The target is a NUDIX hydrolase from Gammaproteobacteria.

Target sequence: MSQPSSAFCVPKVAALAITYHDDKLLLIQRGKEPQLGRWGFPGGSVHAGEALVDAARRELLEETHVHAEPEQIVGVIEVNEFDANGQHHHYVLIAVLCQYQSGTAQADDDAMACQWIQMAHILSNPSAYIDHVGVLTQQIAPLINEPIPFRPVR

Starting minibinder sequence: SQIQRVLKEAAEFREKAIARYKRQLASGKLGERKEKRTRRMKRVAEIQYDKIKALLKRVKAAEAQ

Here is the predicted structure of the unmutated complex.
């Protein structure tokens, strides 16, 4: 039974909310596996019947008390790995760029902490964050500085 | 299945973004700097659209077994 289950199972799908305000992105410190204690974007599973952009909004609000407007998808990341306990994690993470609207960031739900972090700090120290954080930040920095936004689905 | 539905939704989101960038580029109203950035954003959206479609194909095949 050493074969990975990726050939025989359907991955779970989750939304990540990449929320920007000025030159900063909102990150949370994960309060559960996988990547417990690492800093990453707010996010979680898309519920049955729930639109992708609504899942991003909801998870952001639940974990940080922040309201933001989804603008576009900026990444699709497949996670297919086994953790130290032999538990398989197979997810498709869909990263949704969101513009800050309101709320004071406050960690809640499964988040241990949350913080607005300058994109420049992320880019200069990407190993301090979950692996996809630096890659995604590099891709979105030019979009935020001179945005030509796709109008959000409302 | 839920993952197929979400992947289709994501693909539509990217397809609409590509269409919008195409219209902006065709308008003739962008300055040189904005035109260059819009072309880059369109390319990113196209890459992600292709990635989503490839994932959808794999998921459909897995669920058909």
């Amino acid at each position: 039974m050493s074969q990975p289950s990726s050939a025989f199972c359907v991955p779970k799908v989750a939304a990540l909310a990449i929320t920007y305000h000025d030159d900063k992105l909102l990150l949370i410190q994960r309060g559960k596996e996988p990547q417990l204690g690492r800093w990453g974007f707010p996010g979680g599973s898309v519920h049955a019947g729930e639109a992708l952009v609504d899942a991003a909004r909801r998870e952001l609000l639940e974990e940080t008390h922040v309201h933001a407007e989804p603008e576009q998808i900026v990444g699709v990341i497949e996670v297919n790995e086994f953790d130290a306990n032999g538990q398989h994690h197979h997810y498709v993470l869909i990263a949704v760029l969101c513009q800050y609207q309101s709320g004071t960031a406050q960690a809640d739900d499964d988040a241990m902490a949350c913080q607005w972090i300058q994109m420049a700090h992320i880019l200069s120290n990407p190993s301090a964050y979950i692996d996809h954080v630096g890659v995604l930040t590099q891709q979105i920095a030019p979009l935020i500085n001179e945005p030509i936004p796709f109008r959000p689905v409302r | 299945s839920q993952i197929q539905r979400v992947l289709k939704e994501a693909a539509e989101f990217r397809e609409k973004a590509i269409a919008r960038y195409k219209r902006q580029l065709a308008s003739g109203k962008l300055g040189e700097r904005k035109e260059k950035r819009t072309r880059r954003m369109k390319r990113v959206a196209e890459i992600q659209y292709d990635k989503i479609k490839a994932l959808l194909k794999r998921v459909k095949a897995a669920e058909a077994q």

All structures and effects on binding were predicted computationally, not measured.

The first candidate carried Q2->Y, in the binder's first helix, where the glutamine hydrogen-bonded to the backbone of target V46. It ranked far lower than the starting design. No reliable binding pose emerged, so the cause could not be traced to particular contacts.

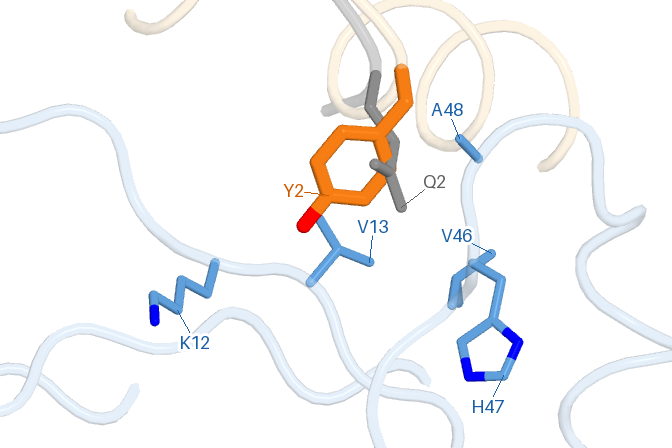
Q2->Y near target V13, V46 and H47, with the old side chain gray, the new one orange and target residues blue. Only one of the repeated predictions is pictured each time, with dashes for its possible hydrogen bonds; some don't hold up in repeat predictions, and the text doesn't count them.

The substitution M41->R, in the second helix, replaced a methionine that rested against target L143. It was predicted to be helpful, and this candidate became the working design. The arginine kept that contact, formed a salt bridge with target E71, and hydrogen-bonded to target Y20 and the backbone of L143. Its long stem and charged tip probably suited a site with both nonpolar and polar partners.

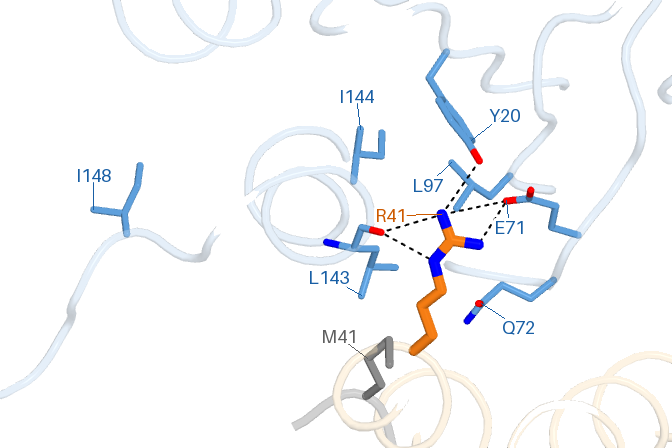
M41->R among target Y20, E71, Q72 and L143.

R58->H altered a second-helix arginine that formed a salt bridge with target E78. The candidate ranked lower. Histidine, shorter and mostly uncharged, made no lasting contact, and binder I3 and E63 also lost nonpolar contacts. Losing positive charge near E78 was a plausible cause.

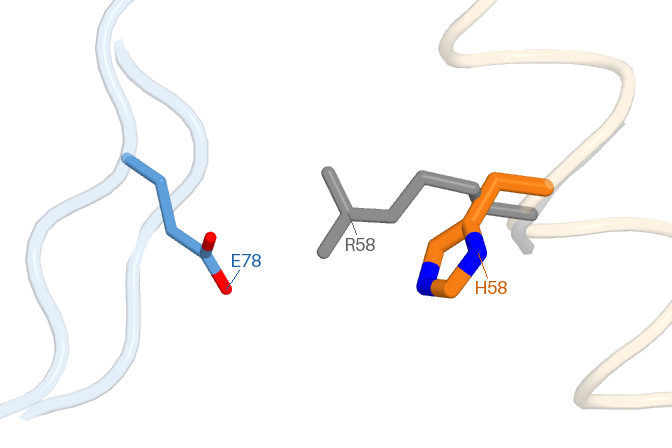
R58->H beside target E78.

Q2->Y was then tested in the design containing R41, where the glutamine still bonded to the backbone of target V46. The substitution was predicted to be harmful. Tyrosine hydrogen-bonded to the backbones of target V13 and V46, but binder I3 lost target V92 and binder E63 lost target V10. The bulky ring may have disturbed the surrounding fit.

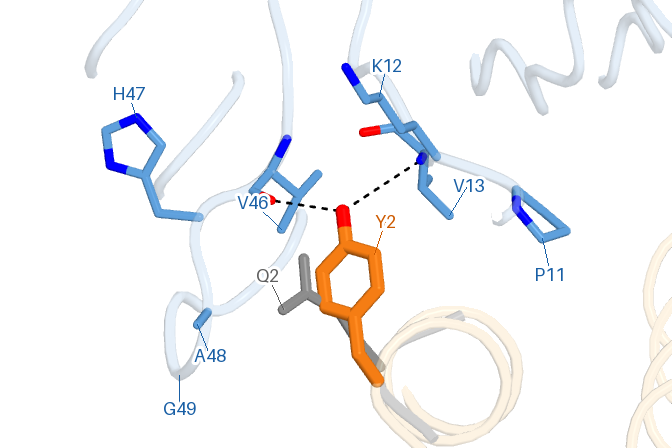
Q2->Y near target P11, V13 and V46.

In the second helix, K36->R replaced a lysine that only grazed target E146. This candidate ranked higher and became the working design. Both R36 and nearby binder R40 now formed salt bridges with E146, suggesting that the larger side chain engaged a target loop that lysine had scarcely reached.

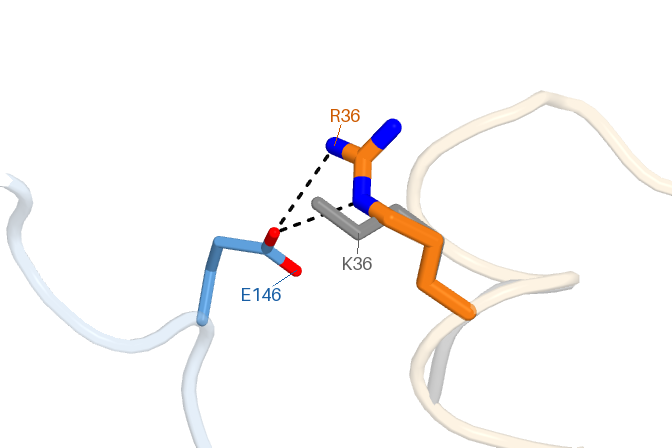
K36->R beside target E146.

A17->K changed a first-helix alanine lying at the edge of contact with target E71 and Q72. The prediction was that it would be very harmful. The model could not place the binder with confidence. Despite the nearby glutamate, there may have been too little room for a long, charged side chain.

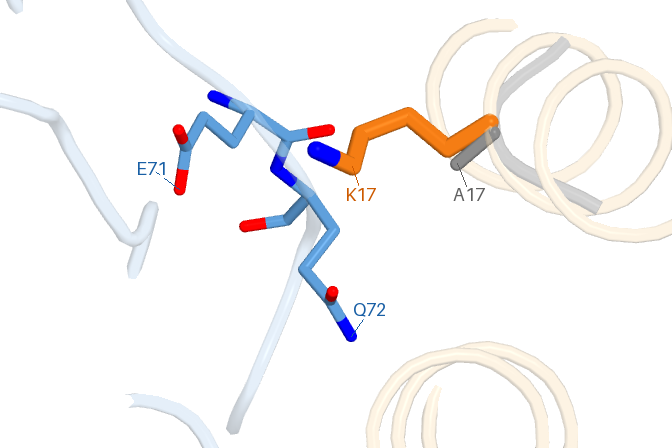
A17->K, laid onto the earlier design's pose, near target E71 and Q72.

Another alanine, which brushed target Q72 from the second helix, was replaced in A45->R. The result ranked below the working design. Arginine only skimmed target Q72 and I73, while contacts elsewhere were both gained and lost, including that of binder A10 with target I94. The added bulk apparently shifted the interface without finding a partner of its own.

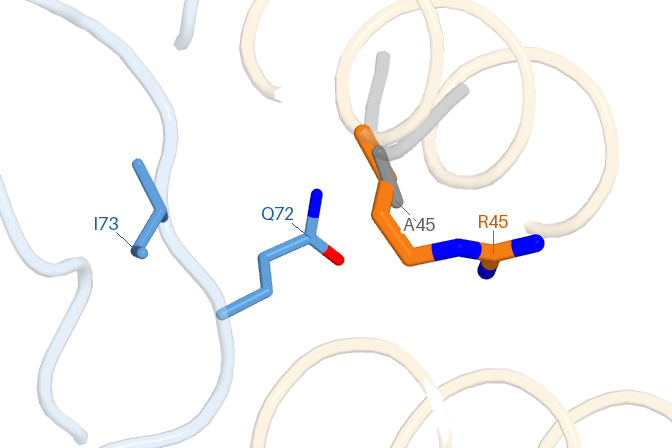
A45->R near target Q72 and I73.

R41->E reversed the charge of the binder arginine that linked target Y20, E71 and L143. It was predicted to be severely harmful. No dependable pose was found. Glutamate could not donate the same hydrogen bonds and would probably repel E71, which would explain why it fared worse here than neutral methionine had.

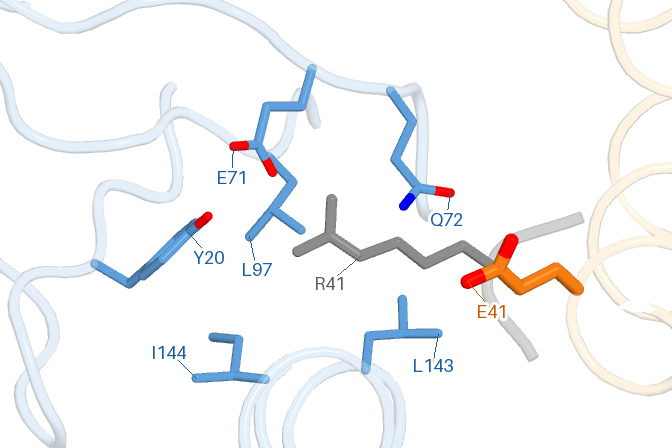
R41->E among target Y20, E71, Q72 and L143.

V6->E concerned a first-helix valine nestled against target V13, V46 and L52. This candidate ranked far lower. Its position on the target was left uncertain, probably because burying a carboxylate among nonpolar side chains strips away its water and offers nothing in return.

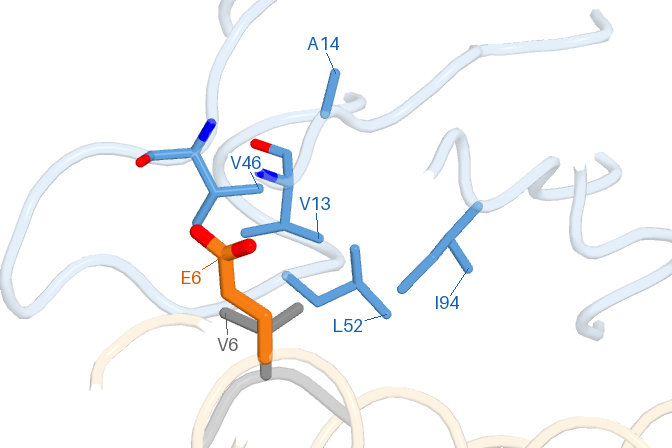
V6->E, laid onto the earlier design's pose, near target V13, V46, L52 and I94.

R14->N replaced a first-helix arginine that had touched target I73 in the starting design but no longer held a stable contact. Predicted to be very helpful, the substitution was carried into the working design. Asparagine lay against I73 and hydrogen-bonded to its backbone. Binder I52 also reached I73, and binder Q48 moved its hydrogen bond from the backbone of target V74 to that of V76. A shorter side chain may have let both helices settle against this strand.

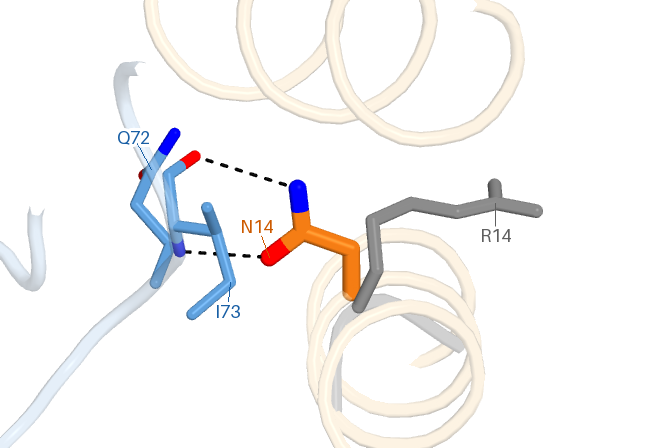
R14->N beside target Q72 and I73.

Near the binder's C-terminus, E63->D shortened a glutamate that leaned on target V10. The change was predicted to be harmless. Aspartate hardly reached V10, so this peripheral contact seemed to contribute little.

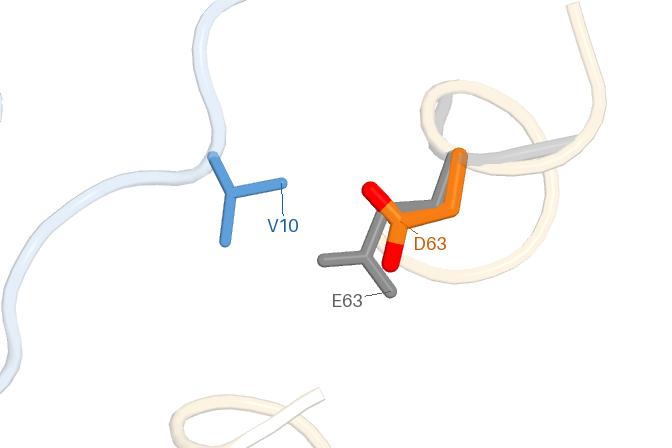
E63->D beside target V10.

R58->K returned to the binder arginine paired with target E78. The ranking was essentially unchanged, and R58 stayed. Lysine, like histidine, formed no persistent contact, but it kept the positive charge. Charge may therefore have mattered more than the salt bridge itself, although the two substitutions were tested in different working designs.

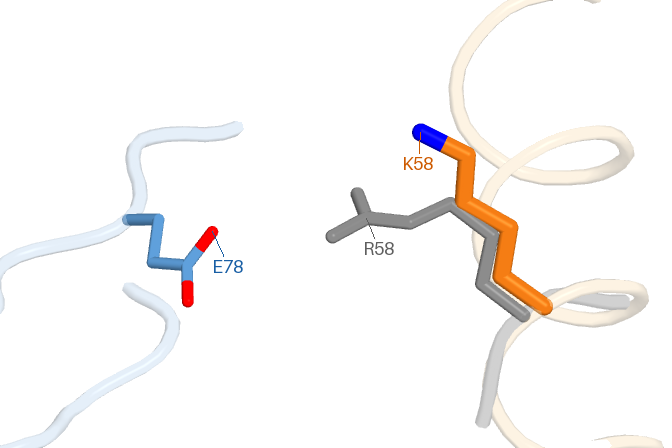
R58->K beside target E78.

N14->T exchanged the binder asparagine that bonded to the backbone of target I73. The candidate ranked level with the working design, which kept N14. Threonine lost the hydrogen bond and made only marginal contact with I73. The earlier gain thus probably owed more to removing the long, charged arginine than to that bond.

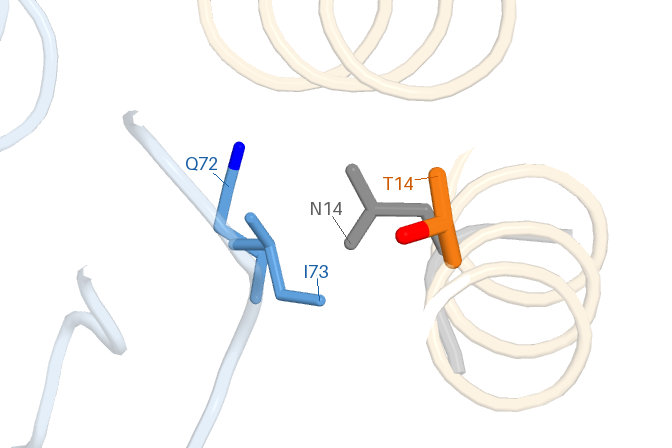
N14->T beside target Q72 and I73.

With R36->W, an aromatic ring replaced a binder arginine that formed a salt bridge with target E146. This was predicted to be harmless but no improvement. Tryptophan gave up the bridge and lay against target P142, while binder R40 lost its hydrogen bond to that proline's backbone. Either large side chain seemed able to reach the target, with nonpolar contact making up for the lost charge pair.

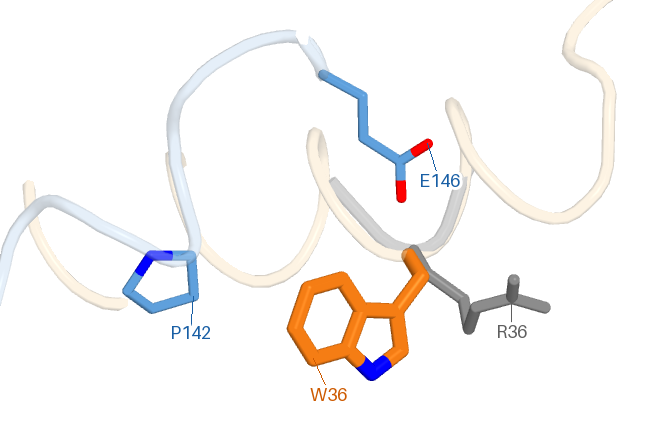
R36->W near target P142 and E146.

F13->L reduced a first-helix phenylalanine that spanned target V53 and P70 through I73. It ranked about the same and was not adopted. Leucine retained V53, Q72 and I73, suggesting that covering these residues mattered more than having an aromatic ring.

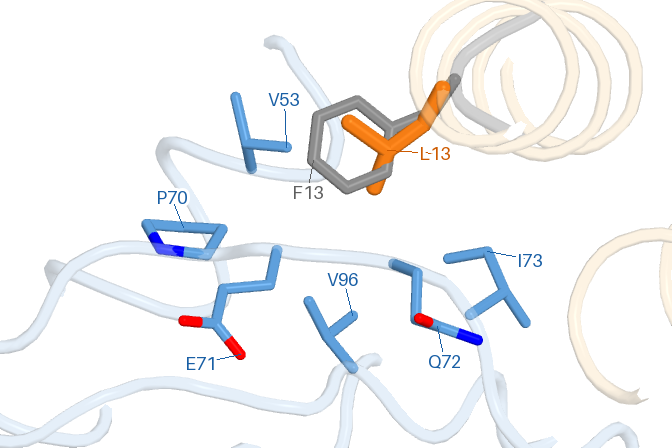
F13->L against target V53, P70, E71, Q72 and I73.

Q48->M replaced a second-helix glutamine that ran along target I73, V74 and G75 and hydrogen-bonded to the backbone of V76. The predicted effect was neutral, and Q48 remained. Methionine contacted all four residues without the hydrogen bond, so a flexible side chain of similar length appeared sufficient.

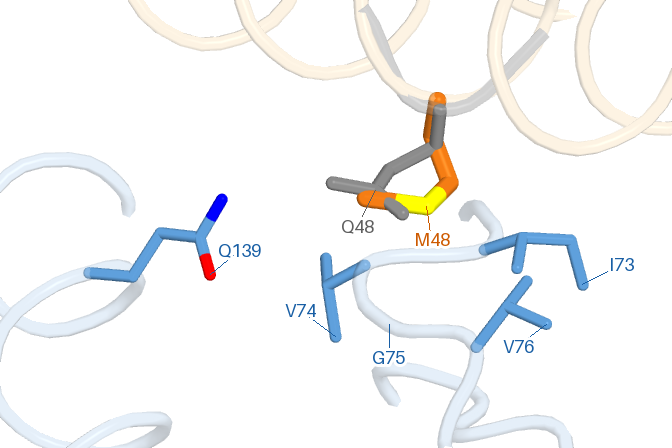
Q48->M along target I73, V74, G75 and V76.

A10->I enlarged a first-helix alanine that sat against target I73 and I94. This candidate ranked lower. Isoleucine added target L52 to those contacts, but binder V6 lost target V13 and V46, and binder I3 lost target V92. Even in nonpolar surroundings, the branched side chain probably wedged its neighbors away from the surface.

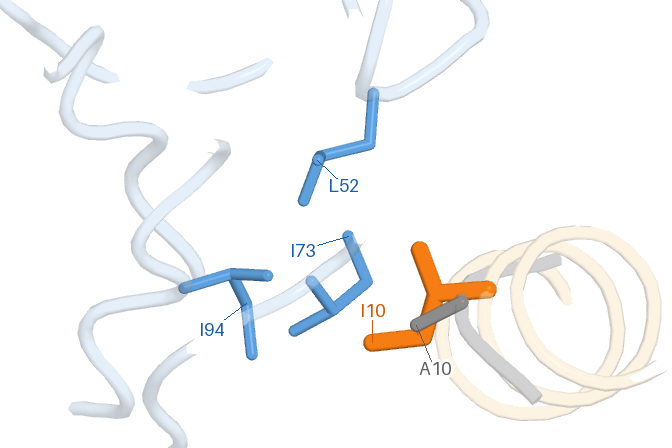
A10->I among target L52, I73 and I94.

R33->E reversed the charge of a binder arginine that made only glancing contact with target E146. It was predicted to be harmless, with no gain to carry forward. The glutamate lay close to the like charge of E146, but water may have screened the repulsion at this edge of the interface.

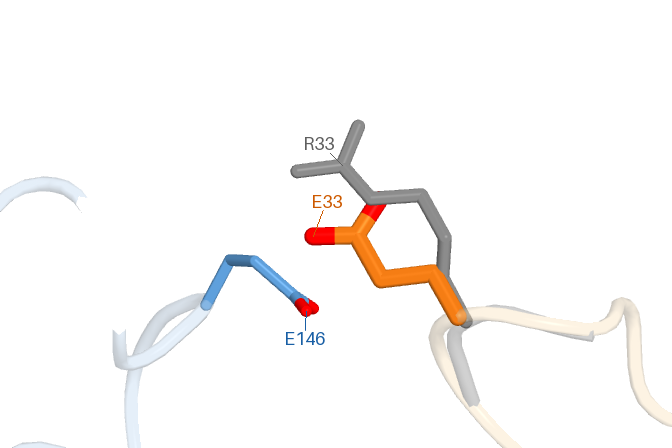
R33->E beside target E146.

The best design overall combined R14->N/K36->R/M41->R. It ranked far higher than the starting design, and its interface was predicted with confidence.

Final sequence: SQIQRVLKEAAEFNEKAIARYKRQLASGKLGERKERRTRRRKRVAEIQYDKIKALLKRVKAAEAQ

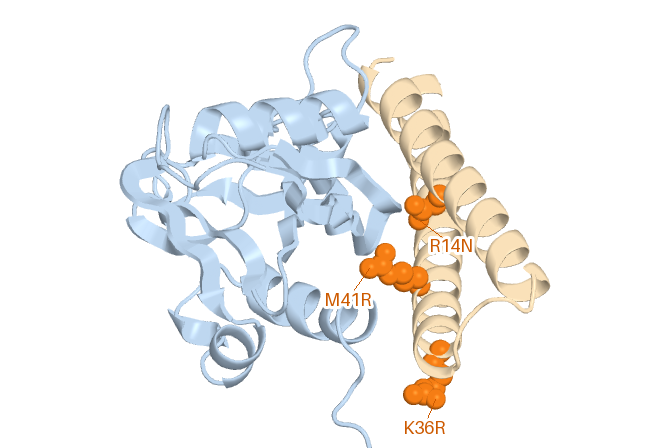
The final complex, with the target pale blue, the binder pale orange and the side chains that differ from the start as orange spheres.

The predictions favored a binder that fits closely over the target's nonpolar patch of V13, V46, L52, I73, V76, V92 and I94. Binder I3, V6, A10, F13, I52 and L55 covered this surface. Position 6 was best kept nonpolar and position 10 small, while leucine served as well as phenylalanine at 13. Along the target strand from I73 to V76, the preference was for a short, uncharged residue at binder position 14 and glutamine or methionine at 48.

Around this patch, the predictions favored arginine at binder position 41, facing target Y20, E71 and L143, and a positive side chain at 58, near target E78. Position 36 did best with arginine or tryptophan, reaching target E146 or P142, whereas positions 33 and 63 tolerated the changes tried. The substitutions to avoid were acidic residues at binder positions 6 and 41, tyrosine at 2, histidine at 58, and bulky replacements for the alanines at 10, 17 and 45.